User: What is the starting design, and how does it sit on the bacterial tRNA methyltransferase TrmO?
Target: MVKAGFLLGLAGLCSAGLLAEQKTEQKEAPTSQQAPPPKEAAQVTYTVWPIGWVRKKADKTYLEIDKKYQPGLLGVEELSEIWVLYWFDRNDTPQKRSILQVHPKGDPNNPIRGVFATRAPVRPNLIALSRCKIRSVKENIIEIDQIDAFPDTPILDLKP
Starting binder: MSILGSGKEEFYAFFRALYKAKDDPEGKRKETVERLRRMAEDVLDAIKDPALREEAREAFDMLVRLVENGRDNDNLDQYVFYFQYQ

Predicted structure:
Amino acid sequence: MVKAGFLLGLAGLCSAGLLAEQKTEQKEAPTSQQAPPPKEAAQVTYTVWPIGWVRKKADKTYLEIDKKYQPGLLGVEELSEIWVLYWFDRNDTPQKRSILQVHPKGDPNNPIRGVFATRAPVRPNLIALSRCKIRSVKENIIEIDQIDAFPDTPILDLKP
Amino acid sequence: MSILGSGKEEFYAFFRALYKAKDDPEGKRKETVERLRRMAEDVLDAIKDPALREEAREAFDMLVRLVENGRDNDNLDQYVFYFQYQ
Repeated sequence: MVKAGFLLGLAGLCSAGLLAEQKTEQKEAPTSQQAPPPKEAAQVTYTVWPIGWVRKKADKTYLEIDKKYQPGLLGVEELSEIWVLYWFDRNDTPQKRSILQVHPKGDPNNPIRGVFATRAPVRPNLIALSRCKIRSVKENIIEIDQIDAFPDTPILDLKP
Repeated sequence: MSILGSGKEEFYAFFRALYKAKDDPEGKRKETVERLRRMAEDVLDAIKDPALREEAREAFDMLVRLVENGRDNDNLDQYVFYFQYQ
């Protein structure tokens, strides 16, 4: 098992080793004046943006949905649980987005796994999933029981 | 950062205990939560920067409350990766 250098003073080496094992795409858009051939799907990008934010005040946790998306909450009050898709914004660096293998759970004693076989917060697209119990819905505010996300975490989507 | 210095053993022990808490019997949950709170205080005591200590306190309290309420820690790793770089 790779030592917990990420946490124990070998973080630079372990992170560099993981990054060195990855082939970073250096290609930019083509500079040719002729129309380039169609690019592979990896060169096509899509845009997401926050629809709301995780808020934590006192003992309450709620999802504050941007008011312009409030009509999309019709029927959410009938659900007992909801999946919250959010962004790992506290781990959003180019270095962390280039990591493809980790020791799961941050424990160096665990065998290395690919990030797509884990819930690792370091990965190409920093999408997180949490299932939350709905306590109430009022206008653009969904009160939930708990979510394992930092305050002010940007929410990308909600799904039953 | 001081959490990686004198407090690193306590830090890893705390998060390892958080991961294992779901394996504890439901009837032992109160004892598990009490142990986790003591372990969290040991980590917090080792953090010298007051702003970082308060940020960690809020996060660790939330994580222990997830165990107290019988919830899974689906994205616990985000706290490990965040705090280990402070």

Expert: It is a helical minibinder of 86 residues. All structures and binding outcomes here are computed judgments from a structure prediction model, not measurements.

The binder's fourth helix supplies much of the interface: Q78, Y79, F81 and Y82 lie against a target surface that includes F88, P121, V122 and F150. Just before that helix, the binder's N75 hydrogen-bonds to the target's Y86, L129 and S130. The binder's E55, R16 and R71 form salt bridges with the target's R90, D107 and D145, respectively.

User: What happens with Y12L, in the binder's first helix?

Expert: The model finds this variant about as likely to bind as the start, which remains the current lead. The tyrosine only grazes the target's G106, and leucine grazes G106 and P108. So marginal a contact seems not to need an aromatic ring.

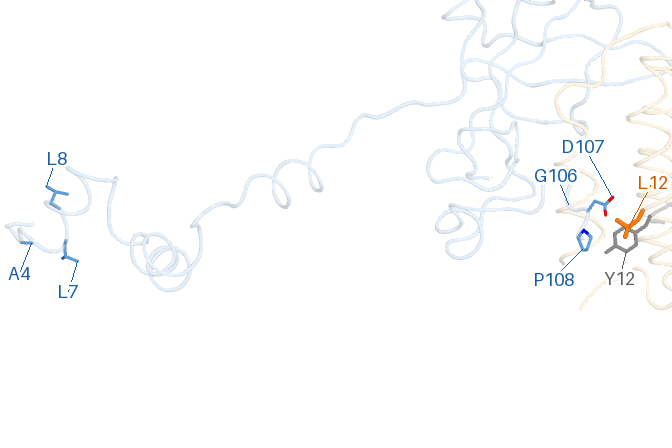
Y12L near the target's G106, D107 and P108, with the old side chain gray, the new one orange and target residues blue. Dashes in these pictures mark polar contacts in a single prediction; the text counts only contacts that most of the models share.

User: And E55R with L66Q, both in the third helix?

Expert: Binding becomes far less likely, by the model, which cannot place this variant reliably. In the lead, E55 pairs with the target's R90, and L66 rests against the target's Q146 and D148. Arginine would set a positive charge against R90, and glutamine would make a nonpolar contact polar. Either could hurt, but their effects cannot be separated.

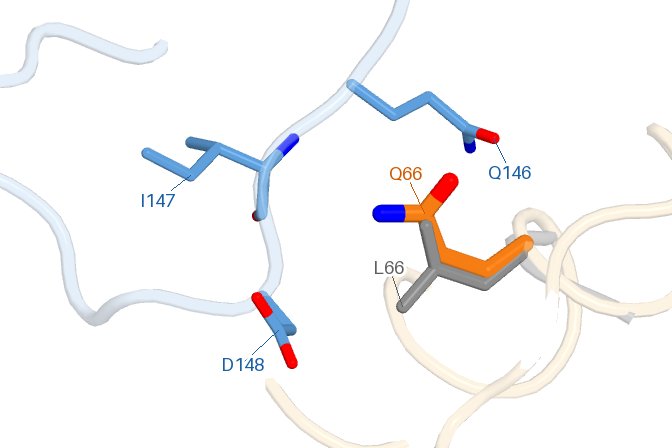
L66Q, with the variant laid onto the earlier design's pose, beside the target's Q146, I147 and D148.

User: What about Y82W, in the fourth helix?

Expert: It is less likely to bind, according to the model. Tyrosine lies against the target's R90 and F150, whereas tryptophan keeps only F150. The binder gains contacts near its C-terminus, but its Q78 loses a backbone hydrogen bond to the target's N91, and its N75 leaves the target's F88. The larger ring may unsettle the helix.

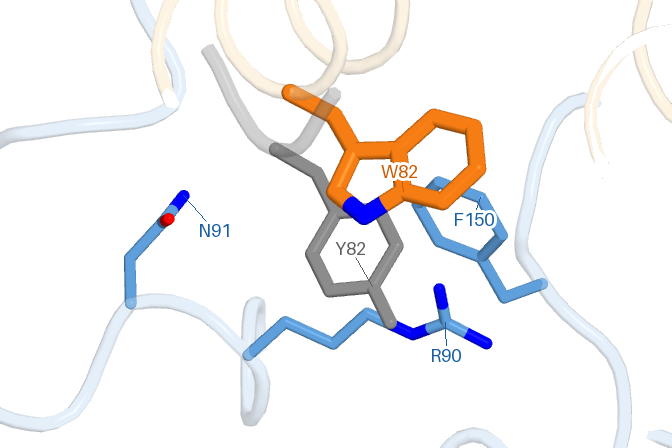
Y82W beside the target's R90, N91 and F150.

User: What does Y79F do in the same helix?

Expert: The predicted chance of binding hardly moves, so the lead stays. Phenylalanine lacks the tyrosine's hydrogen bond to the backbone of the target's A149, but still covers D148 and F150. The binder's Q78 also loses its bond to the target's Y86. The hydroxyl appears dispensable with the ring in place.

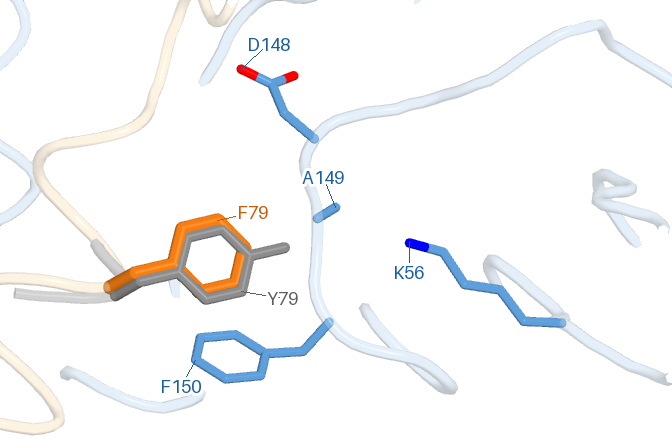
Y79F beside the target's D148, A149 and F150.

User: How about L76N, near the start of that helix?

Expert: The model considers this variant less likely to bind. Leucine only brushes the target's D148, while asparagine bonds to it through its own backbone. However, the binder's N75 stops leaning on D148, its Q78 loses the bond to the target's Y86, and its D74 approaches the similarly negative D148. Leucine may help hold these neighbors in position.

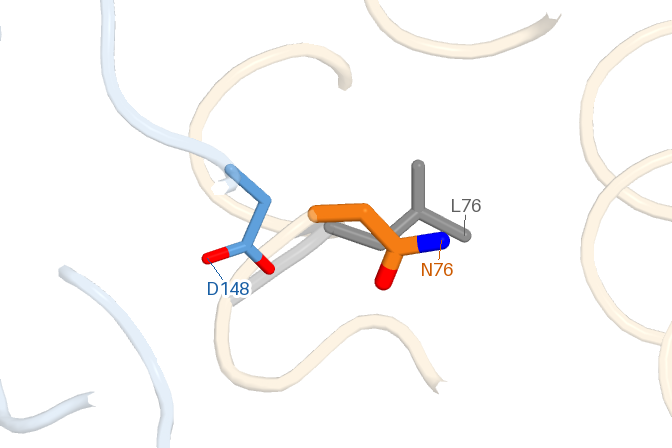
L76N beside the target's D148.

User: What if N75H and Y79E are made together?

Expert: The pair is far less likely to bind, by the model, and no dependable placement emerges. Histidine may not fit where the asparagine's small amide makes its hydrogen bonds. Glutamate removes the ring lying on the target's F150 and would bring negative charge toward its D148. Both are plausible causes, and neither is isolated.

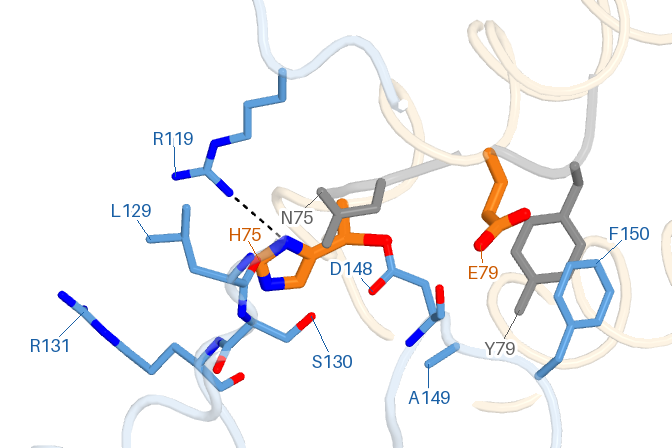
N75H and Y79E near the target's L129, S130, D148 and F150.

User: What comes of V80A, in the fourth helix?

Expert: Predicted binding becomes less likely. Valine sits against the target's G106, while the shorter alanine only skims K105 and G106. The binder's Q78 also loses its hydrogen bonds to the target's Y86 and N91, suggesting that valine's bulk helps seat the helix.

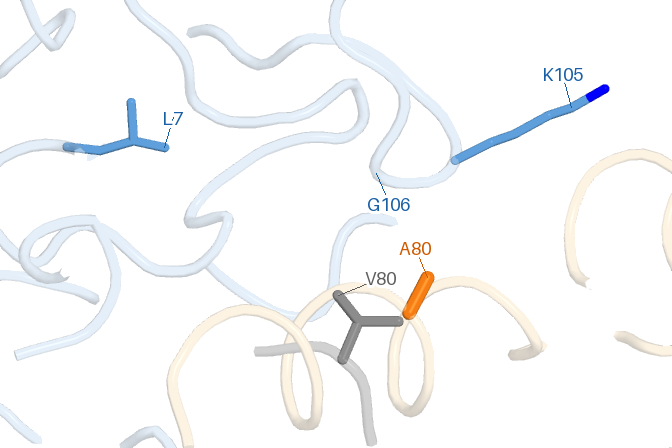
V80A beside the target's K105 and G106.

User: And K8A, in the first helix, with Q78S, in the fourth?

Expert: By the model, this variant is less likely to bind. Position 8 has no lasting target contact either way. Q78 reaches the target's Y86, F88, N91, P121, D148 and F150, whereas serine manages only a hydrogen bond to D148. The binder shifts, and its N75 loses Y86 and F88. Shortening Q78 is the likelier cause, though it is not tested alone.

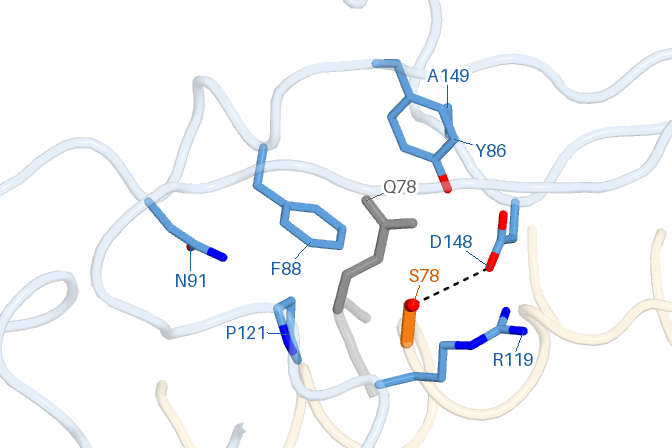
Q78S among the target's Y86, F88, N91, P121 and D148.

User: What does F81Y do, further along the fourth helix?

Expert: It makes binding more likely, by the model, and this variant becomes the current lead. Phenylalanine touches the target's V102, G106, P121 and V122. Tyrosine keeps P121 and V122, and its backbone hydrogen-bonds to the target's K96. The added hydroxyl has no evident partner, so the gain may reflect a subtle reseating of the helix.

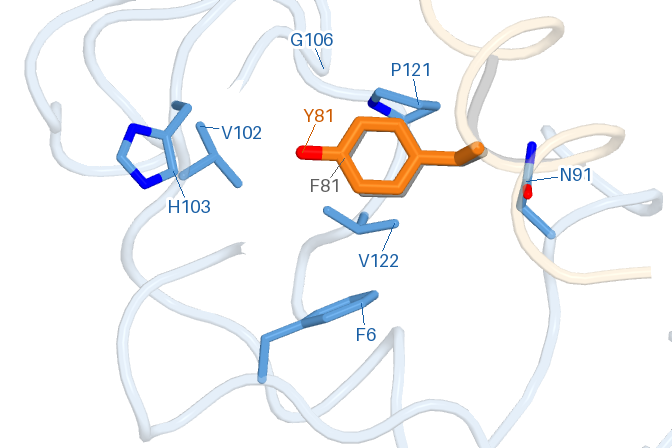
F81Y near the target's V102, G106, P121 and V122.

User: What about the same substitution nearby, F83Y?

Expert: The model rates it about as likely to bind as the current lead, so it is not kept. Tyrosine rests on the target's F150, which phenylalanine only grazes. Meanwhile, the binder's R16 loses its salt bridge with the target's D107, and its Y79 loses a bond to the target's D148 backbone. These changes may cancel.

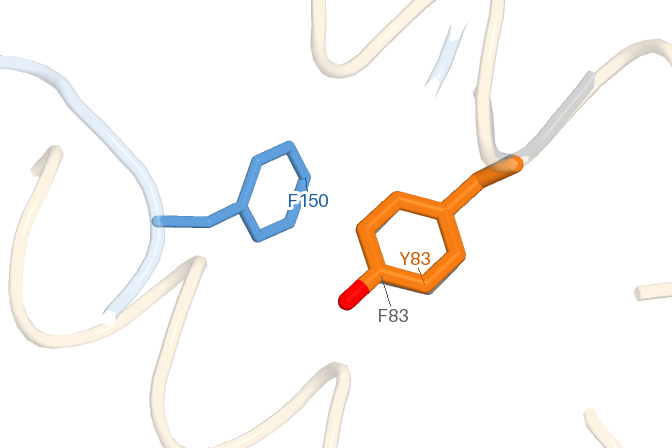
F83Y beside the target's F150.

User: How does Y19Q, in the first helix, fare with Y82D?

Expert: This combination is predicted to be far less likely to bind. Glutamine at 19 preserves the contact with the target's K105. Aspartate at 82 forms a salt bridge with the target's R90 and still touches F150, but loses the backbone bond to N91. The binder's Q78 and Y81 lose backbone bonds too. This suggests a charge pair cannot replace the tyrosine's broad face, although Y19Q may contribute.

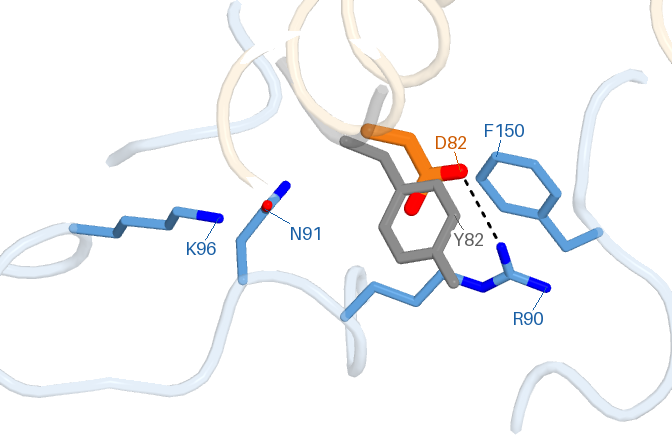
Y82D beside the target's R90, N91, K96 and F150.

User: What about R71K and N75T, in the loop before the fourth helix?

Expert: Together they leave the binder far less likely to bind, by the model. Lysine keeps the salt bridge with the target's D145 but loses the bond to its R131 backbone. Threonine still touches the target's F88, yet lacks the asparagine's side-chain bonds to Y86, L129 and D148. The binder's Q78 also loses Y86. The larger disruption points toward N75T without proving it responsible.

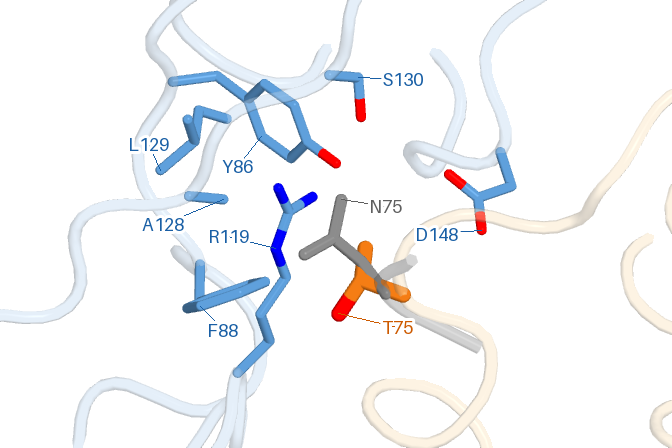
N75T among the target's Y86, F88, L129, S130 and D148.

User: What happens with M62R, in the third helix?

Expert: The modelled likelihood of binding is essentially unchanged, and the lead stands. Methionine lightly brushes the target's K56 and the stretch from I147 to A149. Arginine lies against the target's K56 and P151, but puts its positive charge near that lysine's. Repulsion may offset the closer fit.

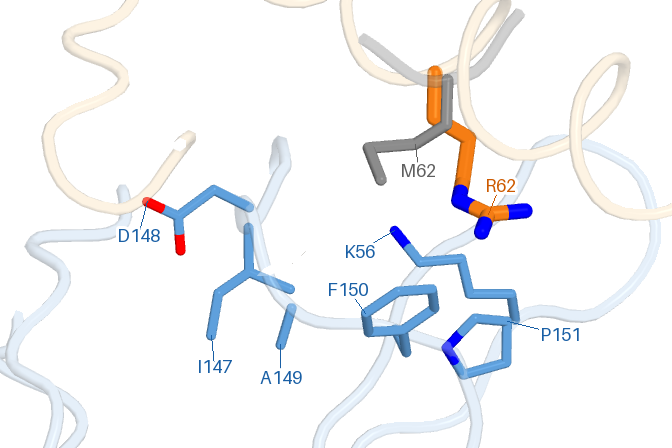
M62R near the target's K56, I147, D148 and P151.

User: And R71K with E31A, in the second helix?

Expert: This variant is more likely to bind, the model says, and it becomes the current lead, with F81Y retained. Position 31 makes no persistent target contact before or after. Lysine keeps the arginine's salt bridge with the target's D145 and its bond to the R131 backbone, and adds a bond to the Q146 backbone. That may help, but the credit belongs to the pair. Lysine's fit here also strengthens the suspicion against N75T.

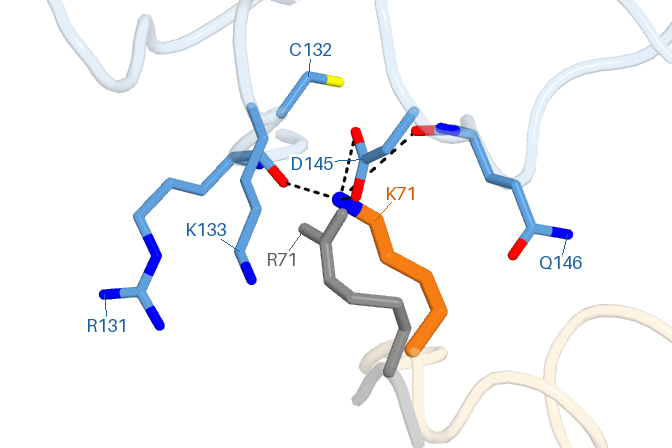
R71K beside the target's R131, D145 and Q146.

User: What does Y79H do?

Expert: It is about as likely to bind as the current lead, by the model, and is not carried forward. Tyrosine here hydrogen-bonds to the target's backbone from D148 to F150. Histidine keeps only the D148 bond but still rests on F150, while the binder's N75 trades the target's D148 for S130. Again, a ring against F150 seems sufficient.

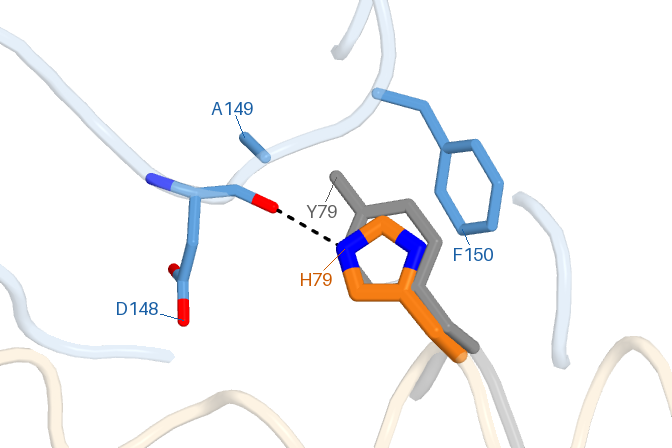
Y79H beside the target's D148, A149 and F150.

User: What about Y85D, near the binder's C-terminus?

Expert: The model makes it more likely to bind, so it joins the earlier retained substitutions in the current lead. Tyrosine simply leans on the target's K96, whereas aspartate forms a salt bridge with it. Complementary charge probably suits this lysine better than an aromatic contact does.

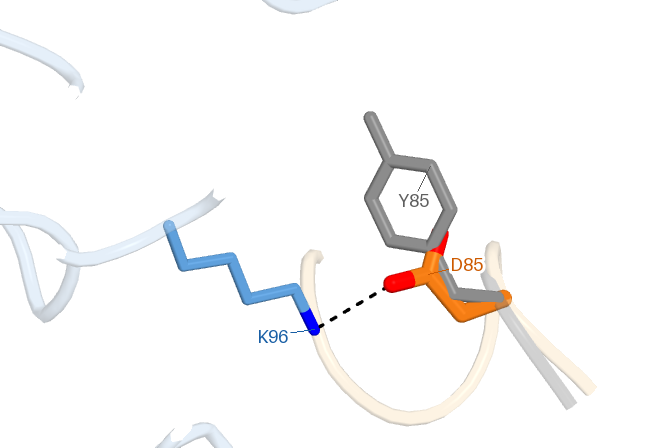
Y85D beside the target's K96.

User: How do D77E and Y79F behave together?

Expert: They leave the predicted chance of binding about level, and neither is kept. Like aspartate, glutamate hydrogen-bonds to the backbone of the target's K105 and G106 and touches P121, so the extra length seems tolerated. Phenylalanine gives up the tyrosine's bonds to the target backbone but keeps its ring on F150.

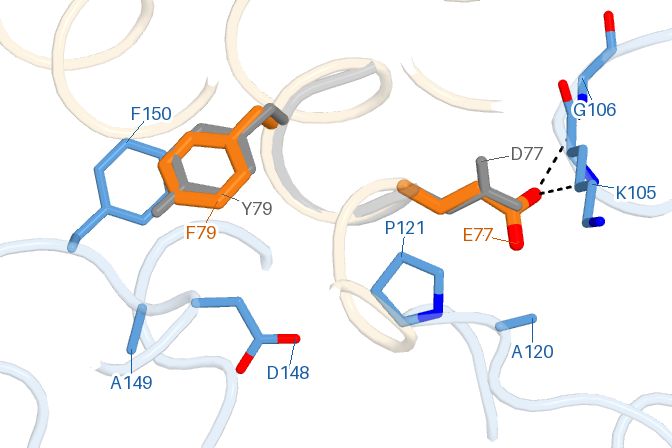
D77E and Y79F near the target's K105, G106, P121, D148 and F150.

User: And S6A, in a loop near the binder's N-terminus?

Expert: Binding is neither more nor less likely to any clear degree, by the model, so the lead is unchanged. Neither serine nor alanine holds a contact with the target, which fits the lack of effect.

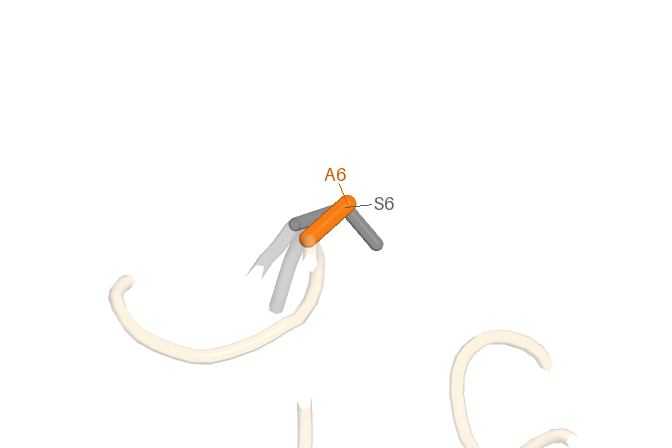
S6A, with no target residue close enough to be drawn.

User: Which design comes out best overall?

Expert: The one carrying E31A, R71K, F81Y and Y85D. By the model, it is far more likely to bind than the start, and its interface is predicted with confidence.
Final binder: MSILGSGKEEFYAFFRALYKAKDDPEGKRKATVERLRRMAEDVLDAIKDPALREEAREAFDMLVRLVENGKDNDNLDQYVYYFQDQ

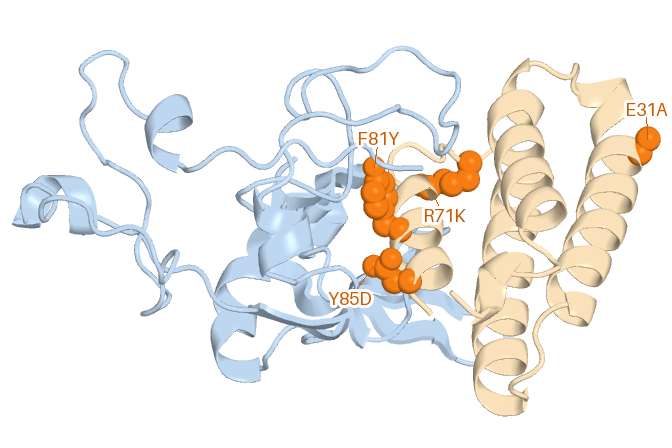
The whole final complex, with the target pale blue, the binder pale orange and the side chains that differ from the start as orange spheres.

User: What does this target want from a binder?

Expert: The predictions favor a well-seated fourth helix, with polar anchors at its start. Asparagine at binder position 75 and glutamine at 78 both hydrogen-bond to the target's Y86 and D148 and lie against its F88. Every variant replacing either is predicted less likely to bind, though each carries a second substitution.

They also favor rings along that helix: tyrosine at 81 against the target's P121 and V122, tyrosine at 82 against its R90 and F150, and tyrosine, phenylalanine or histidine at 79 against F150. Leucine at 76 and valine at 80 appear to support this arrangement.

Around it, the favored design matches charges: the binder's D85 with the target's K96, K71 with D145, and E55 with R90. Binder position 77 accepts either acidic side chain, and 6, 12, 62 and 83 tolerate the substitutions tried.

The predictions argue against tryptophan at 82, asparagine at 76 and alanine at 80. On the less direct evidence of paired substitutions, they also discourage aspartate at 82, glutamate at 79, glutamine at 66 and a positive charge at 55, facing the target's R90.